# Nanobody mutants against a Bacillota ankyrin repeat protein

The target was an ankyrin repeat protein from Bacillota, possibly a single domain of it.

Target sequence: MMFMNDTIKTINHKIQEMSFEDLRLICTKHSIDISDGNLNAILSLIKNNPSTIMFADYHPIIYIQILNKLDDNILNIFKPLIEKDYLMHDIKKLCKIN

Starting nanobody, numbered sequentially along the chain: QVQLVESGGGSVQAGGSLRLSCAASGSTSSILSVGWFRQAPGKEREGVAALYTKFDITYYANSVKGRFTVSLDNAKNTVYLQMNSLKPEDTALYYCAAGRRVSDKPLRPENYDYWGQGTQVTVSA

Computed backbone of the complex, before any changes:
Amino acid sequence: MMFMNDTIKTINHKIQEMSFEDLRLICTKHSIDISDGNLNAILSLIKNNPSTIMFADYHPIIYIQILNKLDDNILNIFKPLIEKDYLMHDIKKLCKIN
Amino acid sequence: QVQLVESGGGSVQAGGSLRLSCAASGSTSSILSVGWFRQAPGKEREGVAALYTKFDITYYANSVKGRFTVSLDNAKNTVYLQMNSLKPEDTALYYCAAGRRVSDKPLRPENYDYWGQGTQVTVSA
């Protein structure tokens, strides 16, 4: 089974390098304003298990984590970035030189 | 630009009801959140209720939960605040606000771009 091909490794690397400010700019681009504490919590969830935003079958995992660690309001406003692939699209643009 | 005009304020005895309206005009398709705020003399403006237009999700200050209901009529570009079981402490100038962003702090006035002039609500004991 191949868990880490070159493209997946590159995306994982960019997710690990994504700063708090990068995630805030992505949210701002999509007209979403999340407080610093809540956004840091979301960033940590993403970095701890990047597959939850990379693969649609795993999206429910981070949805449950956001609901449990934060609340349903945060989930409702952030979920569209993941569900509609906006977050991954913007992360891939950070890799655009490749 | 967006213009907001509130109406429906007035005087009522405690226990009564009022419905406030906020008519929006202009570039209303850019509006992602609407809120109702109030300011009593000598107090800071406080958030009362809010609605995310895209998600049909509502928020209320603890002091008004169960008594106030915010709603949106998209066909009329109008937001309502139904106020039931009114108390003297609800006496305030009520403002409608609209924002171009969705915030996790929807009752904070800093998160809103456009404001109406306000409509007075007075609740007598």

Every structure and effect described here was predicted by computation, and none was measured.

## 1. L32F + Y59F + S103R

L32F + Y59F + S103R was predicted to be a large loss for binding. In the starting nanobody, L32 in CDR1 only grazed target S31, Y59 in CDR2 made no lasting contact, and S103 in CDR3 brushed target D33, N73 and I77. The mutant could not be placed reliably on the target, so no single change could be blamed. The starting design remained the current lead.

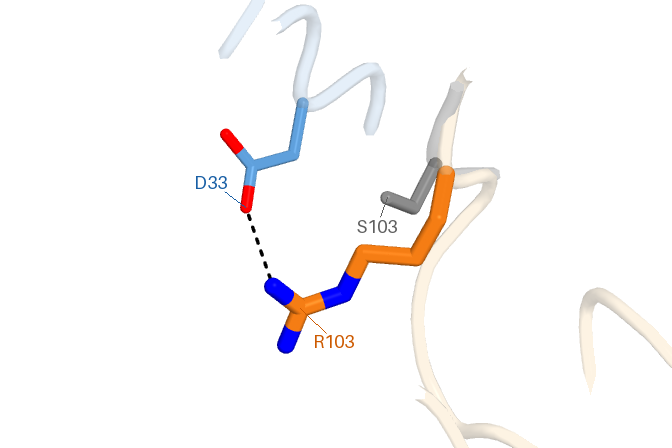
S103R beside target D33, with the old side chain in gray, the new one in orange and target residues in blue. These views use one predicted model apiece and draw its polar contacts as dashes; the description keeps to bonds found in a majority of the models.

## 2. F55N

For F55N, the predicted binding verdict was favorable. The CDR2 phenylalanine had rested against target P80, whereas the smaller, polar asparagine found no steady partner. A lost contact does not explain a gain, though removing the ring may have let the loop settle differently. This mutant became the current lead.

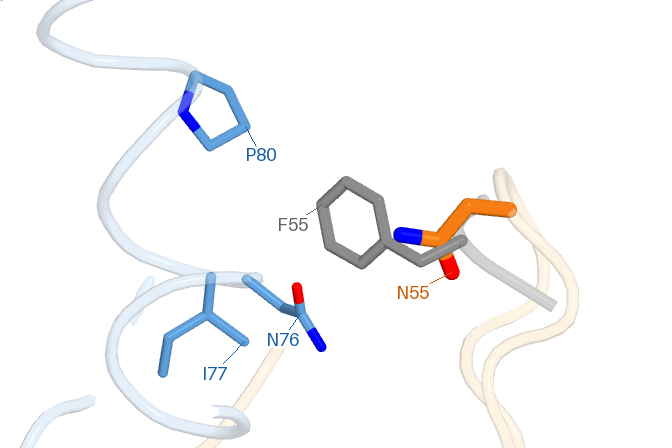
F55N with target N76, I77 and P80.

## 3. I57L + Y59T + S103R

I57L + Y59T + S103R left the nanobody a weaker predicted binder. L57 lay against target N76 just as isoleucine had, and R103 gained a salt bridge to target D33. In the current lead, however, Y59 now packed and hydrogen-bonded with target N73, which the short threonine hardly reached. That loss may have outweighed the new charge pair, and the changes were dropped.

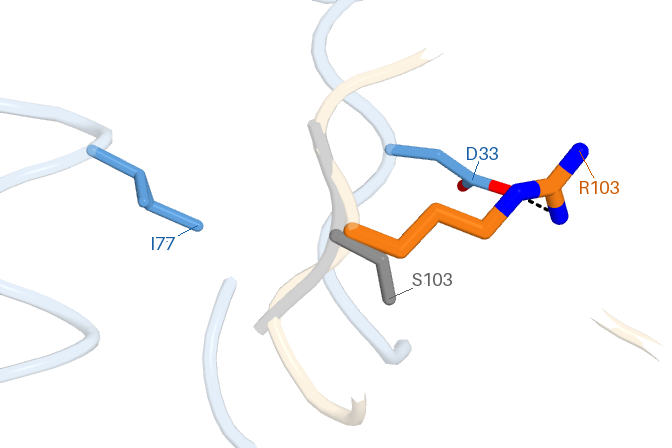
S103R with target D33 and I77.

## 4. D104H

With D104H, the modelled hold on the target was far looser. D104 in CDR3 had paired backbone to backbone with target D33, packed against target I34 and S35, and hydrogen-bonded to target S35 and N38. Its backbone also bonded to target N73. With histidine, no dependable binding mode emerged. A bulkier, largely neutral ring probably could not replace a carboxylate accepting hydrogen bonds from both the target's backbone and its side chains.

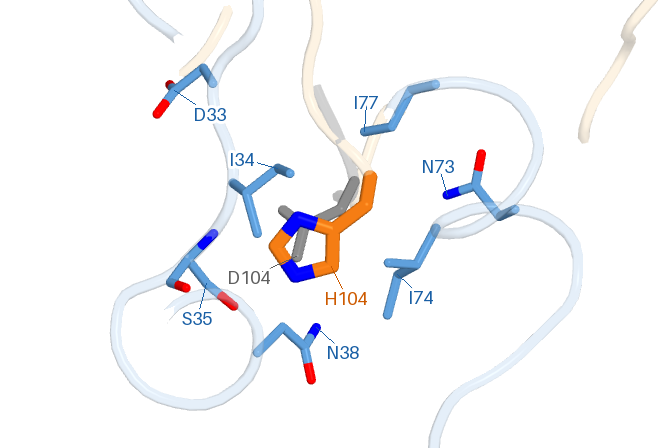
D104H laid onto the earlier design's pose, among target D33, I34, S35, N38 and N73.

## 5. I57R + D104E + N111L

The I57R + D104E + N111L mutant's predicted grip was about as tight as before. E104 preserved the aspartate's bonds and also reached target I74. R57 stayed against target N76 and added a salt bridge to target D72, while L111 gave up a faint contact with target D33. Binder N55 also gained a hydrogen bond to target N76, and the binder's S103 backbone gained one to target N73.

The extra contacts brought no net benefit, so the current lead stood. Still, position 104 appeared to tolerate a longer side chain that kept the carboxylate.

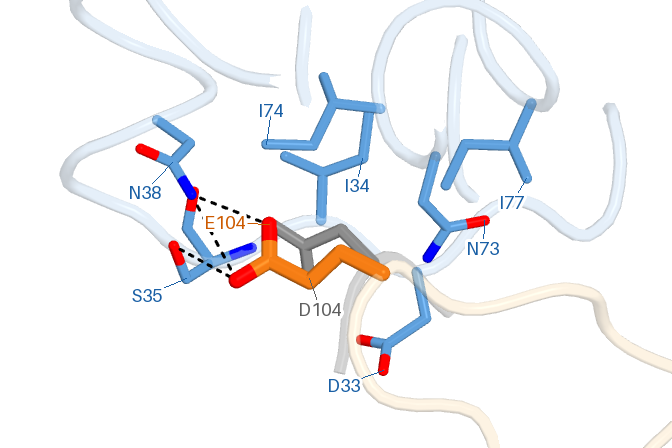
D104E among target D33, I34, S35, N38 and I74.

## 6. Y52F + R100T + R101S + D104E

The predicted affinity of Y52F + R100T + R101S + D104E probably sank below that of the current lead. F52 in CDR2 still packed against target I77 but lacked the hydroxyl that had bonded to target N73. In CDR3, T100 skimmed target S31 as arginine had, and S101 kept target S31 but lost target D33. E104 retained most of its network, apart from the backbone bond to target N73. Any of these losses could have contributed, and nothing was kept.

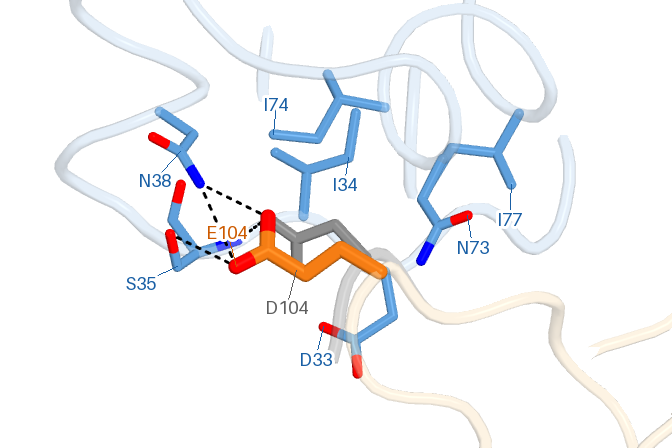
D104E with target D33, I34, S35, N38 and N73.

## 7. R101D

R101D was a severe loss for predicted binding. The arginine had lain along target S31 and D33, and with aspartate the model could not settle on a complex. The likely reason was that a long side chain gave way to a short acid right beside the target's own acidic D33, costing packing and adding repulsion.

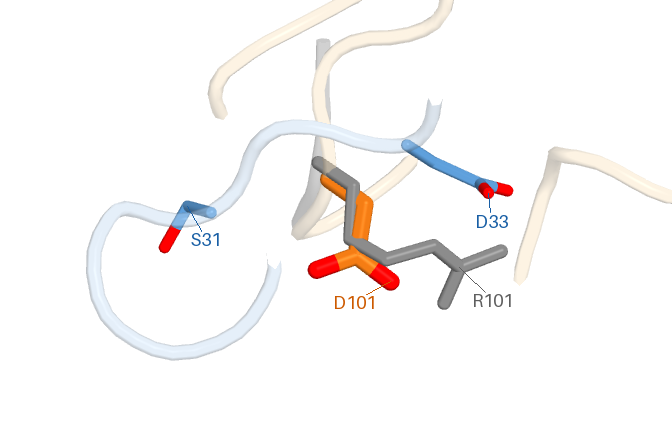
R101D laid onto the earlier design's pose, next to target S31 and D33.

## 8. R101F + V102L + K105R + N111T

Looking at R101F + V102L + K105R + N111T, the computed verdict was favorable. F101 spread across target T28, S31, I32 and D33, a broader footprint than the arginine's in the current lead. L102 kept valine's backbone pairing with target S31 and D33 and its packing against target I77.

Where K105 had only brushed target S35 and N38, R105 formed a salt bridge with target D33 and leaned on target S35. T111 remained marginal, and binder D104 picked up target I74. The ring and the salt bridge were plausible contributors, but this mutant could not separate them. All four changes entered the current lead.

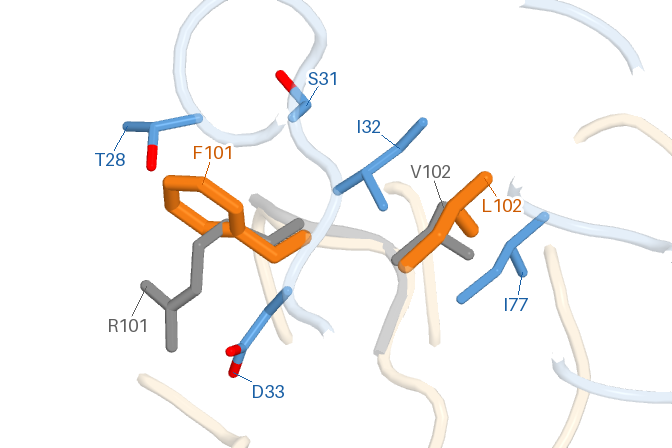
R101F + V102L with target T28, S31, I32, D33 and I77.

## 9. L102Y

L102Y left the nanobody an about equally good binder in the prediction. Tyrosine made the same backbone bonds to target S31 and D33 and likewise packed against target I77. Much of this position's work seemed to be done by the main chain, with room for a larger side chain but no reward for one. Leucine stayed.

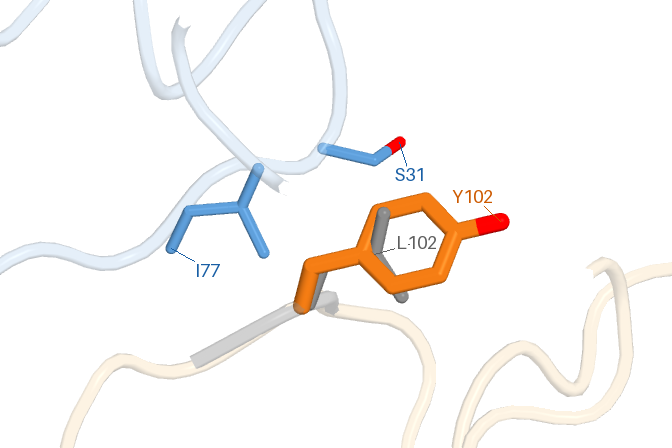
L102Y with target S31 and I77.

## 10. F101V

The change F101V loosened the predicted hold. Valine still touched target S31 and D33 but no longer reached T28 and I32 on the target. Because this change came alone, it showed that phenylalanine mattered in the model, presumably because its broad ring covered surface that a small hydrophobic group could not.

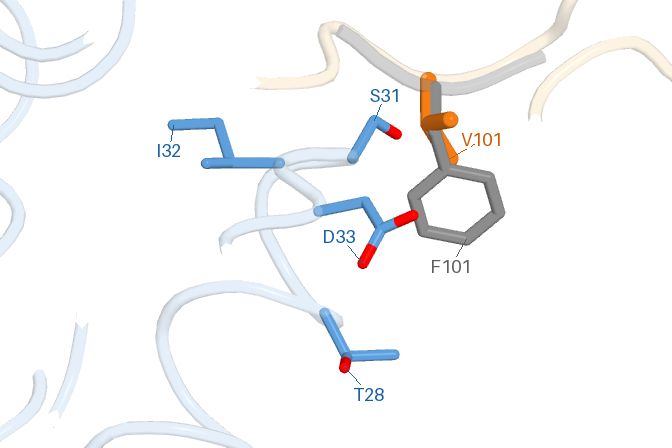
F101V with target T28, S31, I32 and D33.

## 11. D104V

The D104V mutant's modelled grip was far looser than before. Aspartate had been bonded into the target's D33 to S35 loop and to target N38, and valine yielded no trustworthy complex. Its branched, nonpolar side chain cannot accept hydrogen bonds. As with histidine, losing the carboxylate seemed the likeliest cause.

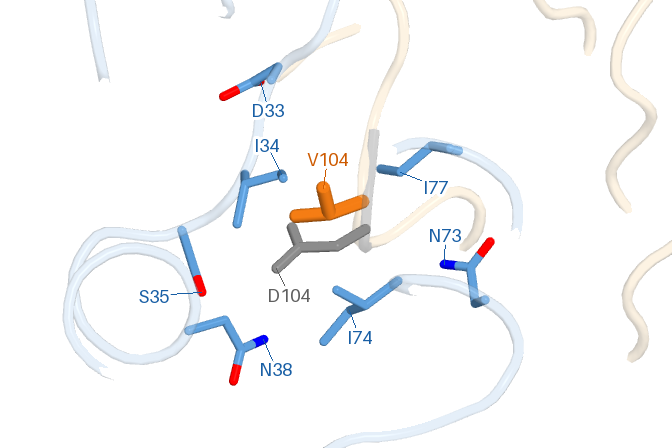
D104V laid onto the earlier design's pose, among target D33, I34, S35, N38 and I74.

## 12. L102D

The computed affinity of L102D probably fell far below that of the current lead. Leucine had combined backbone pairing with packing against target I77, and the aspartate mutant had no convincing position on the target. Valine, leucine and tyrosine had all offered that isoleucine a nonpolar surface. A carboxylate there would probably be costly to strip of water, and it would also sit near target D33.

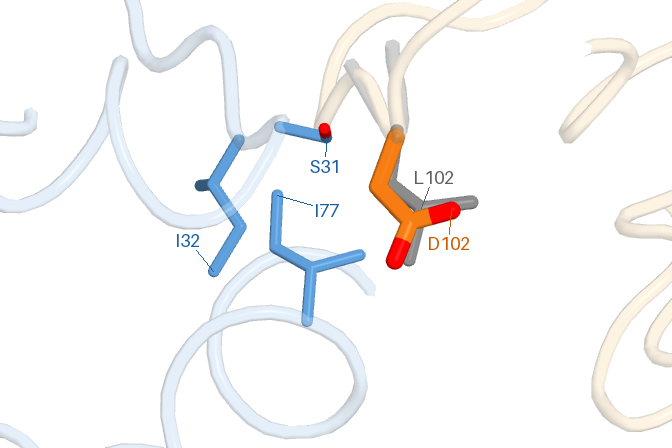
L102D laid onto the earlier design's pose, with target S31, I32 and I77.

## 13. S33T + Y52N + Y59F

S33T + Y52N + Y59F was a predicted gain for binding. The binder's position 33, in CDR1, made no steady contact as either serine or threonine. N52 gave up the tyrosine's hydrogen bond to target N73 and its packing against target I77. F59 still lay against target N73 but could no longer hydrogen-bond to it, and the binder's D104 backbone lost its bond to that residue too.

These contacts did not account for the gain, although they suggested that the tyrosines' hydrogen bonds were dispensable. The three changes joined the current lead together.

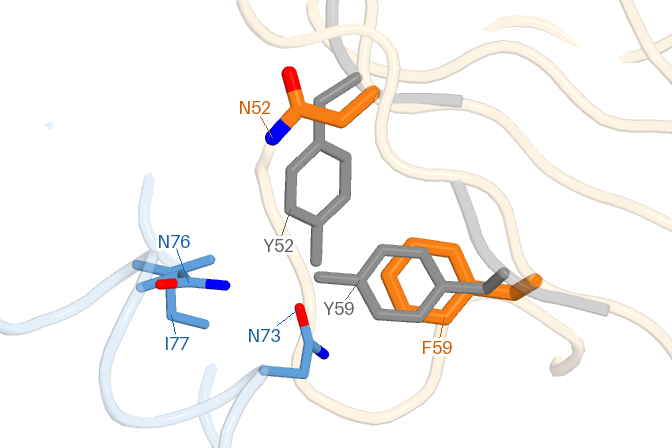
Y59F + Y52N with target N73, N76 and I77.

## 14. F101L + S103K + R105A

For F101L + S103K + R105A, the predicted verdict was strongly unfavorable. L101 lost target T28 and I32, as valine had, and A105 lost both the salt bridge to target D33 and the packing against target S35. K103 kept its backbone bond to target N73 and made its own salt bridge to target D33, which binder T111 now also hydrogen-bonded. As in mutant 3, a positive charge at 103 apparently failed to offset losses elsewhere. The current lead was unchanged.

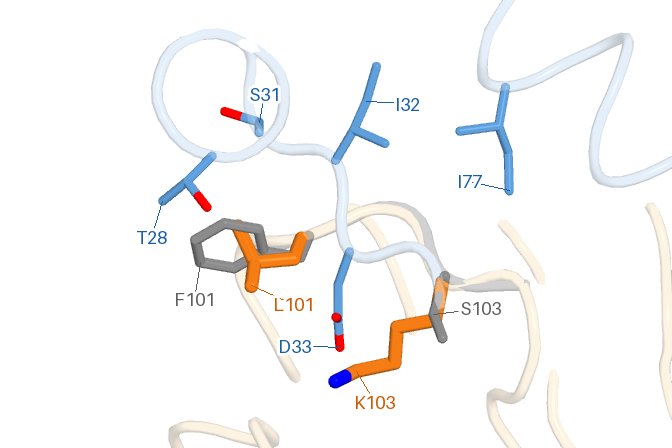
F101L + S103K with target T28, S31, I32, D33 and I77.

## 15. F101L + D104G + P106Y

F101L + D104G + P106Y left the nanobody a much weaker predicted binder, with no reliably modelled complex. The changes removed the ring covering target T28 and I32, the carboxylate bonded to target S35 and N38, and a proline that grazed target N73. Glycine at 104 was a natural suspect after the histidine and valine results, but the other changes could have shared the blame.

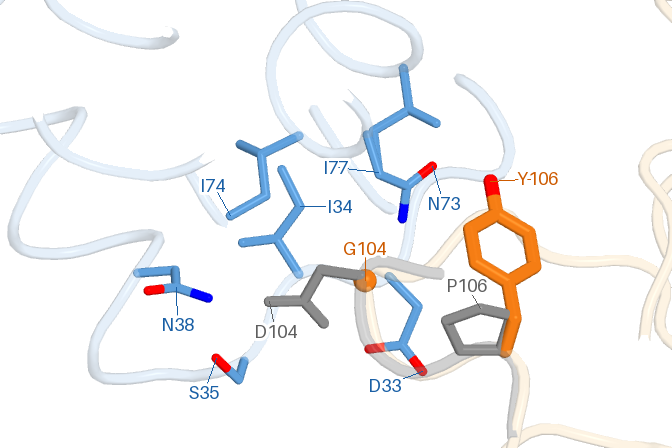
D104G + P106Y laid onto the earlier design's pose, with target D33, I34, S35, N38 and N73.

## 16. P106K

With P106K, the computed hold was looser. Proline had made only slight contact with target N73, and lysine merely brushed target N73 and I77. The losses appeared nearby: the binder's S103 backbone let go of target N73, and its D104 no longer packed against target I74. Proline restricts the backbone, so it may have been holding CDR3 in shape. It was retained.

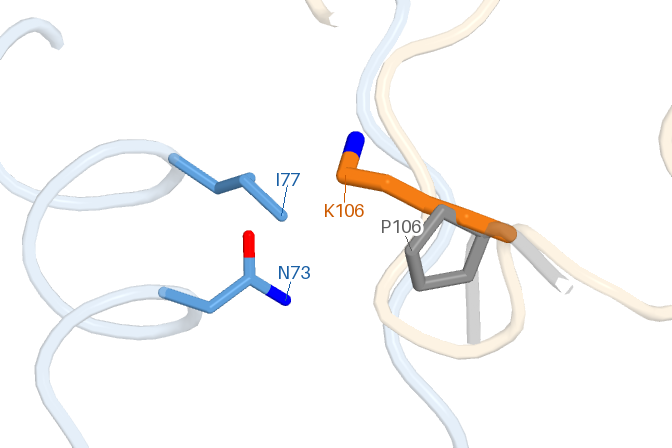
P106K with target N73 and I77.

## 17. R100E + F101R + L102V

The R100E + F101R + L102V mutant's predicted grip was looser than the current lead's. E100 only skimmed target S31, as arginine had, and V102 matched leucine's contacts. R101 formed a salt bridge with target D33 but left target T28 and I32 uncovered, and the binder's S103 backbone lost its bond to target N73. The result fitted a preference for the ring at 101, although the added acid at 100 could also have contributed. These changes were dropped.

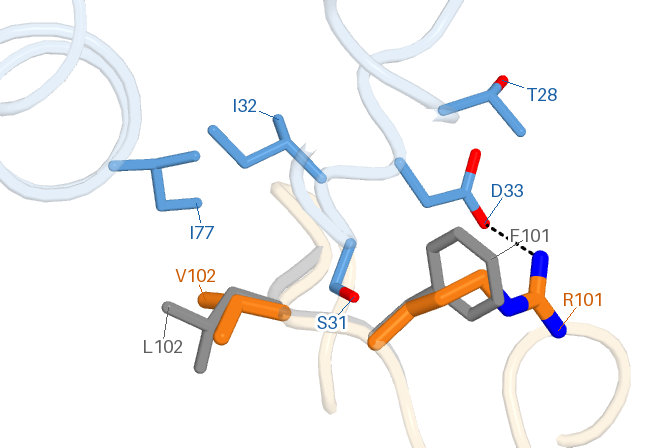
L102V + F101R with target T28, S31, I32, D33 and I77.

## The final design and what the target favors

The best design was mutant 13, which carried S33T + Y52N + F55N + Y59F + R101F + V102L + K105R + N111T. It was predicted to bind far better than the starting nanobody, with a confidently modelled interface.

Final sequence: QVQLVESGGGSVQAGGSLRLSCAASGSTSSILTVGWFRQAPGKEREGVAALNTKNDITFYANSVKGRFTVSLDNAKNTVYLQMNSLKPEDTALYYCAAGRFLSDRPLRPETYDYWGQGTQVTVSA

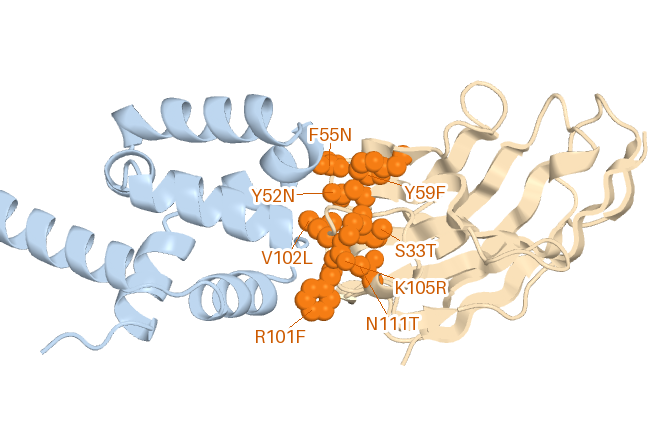
The whole final complex, with the target in pale blue, the binder in pale orange and the side chains that differ from the start as orange spheres.

The predictions favored an interface carried by CDR3 positions 101 to 105, paired backbone to backbone with the target's S31 to S35 loop. Position 101 did best with a broad aromatic ring reaching target T28 and I32. Position 102 needed a nonpolar surface against target I77, which valine, leucine or tyrosine supplied. Position 104 needed a carboxylate for target S35 and N38, with aspartate retained and glutamate apparently tolerated.

Around that core, the favored design had serine at 103 bonding through its backbone to target N73, arginine at 105 pairing with target D33, and proline at 106, probably for loop shape. CDR2 needed little direct contact: F59 lay against target N73, with small polar residues at 52 and 55.

The predictions argued against acids at 101 or 102, smaller side chains at 101, removing the carboxylate at 104, and lysine at 106. They also gave no reason to chase salt bridges for their own sake, since none of the mutants that added one from position 57, 101 or 103 improved on the current lead.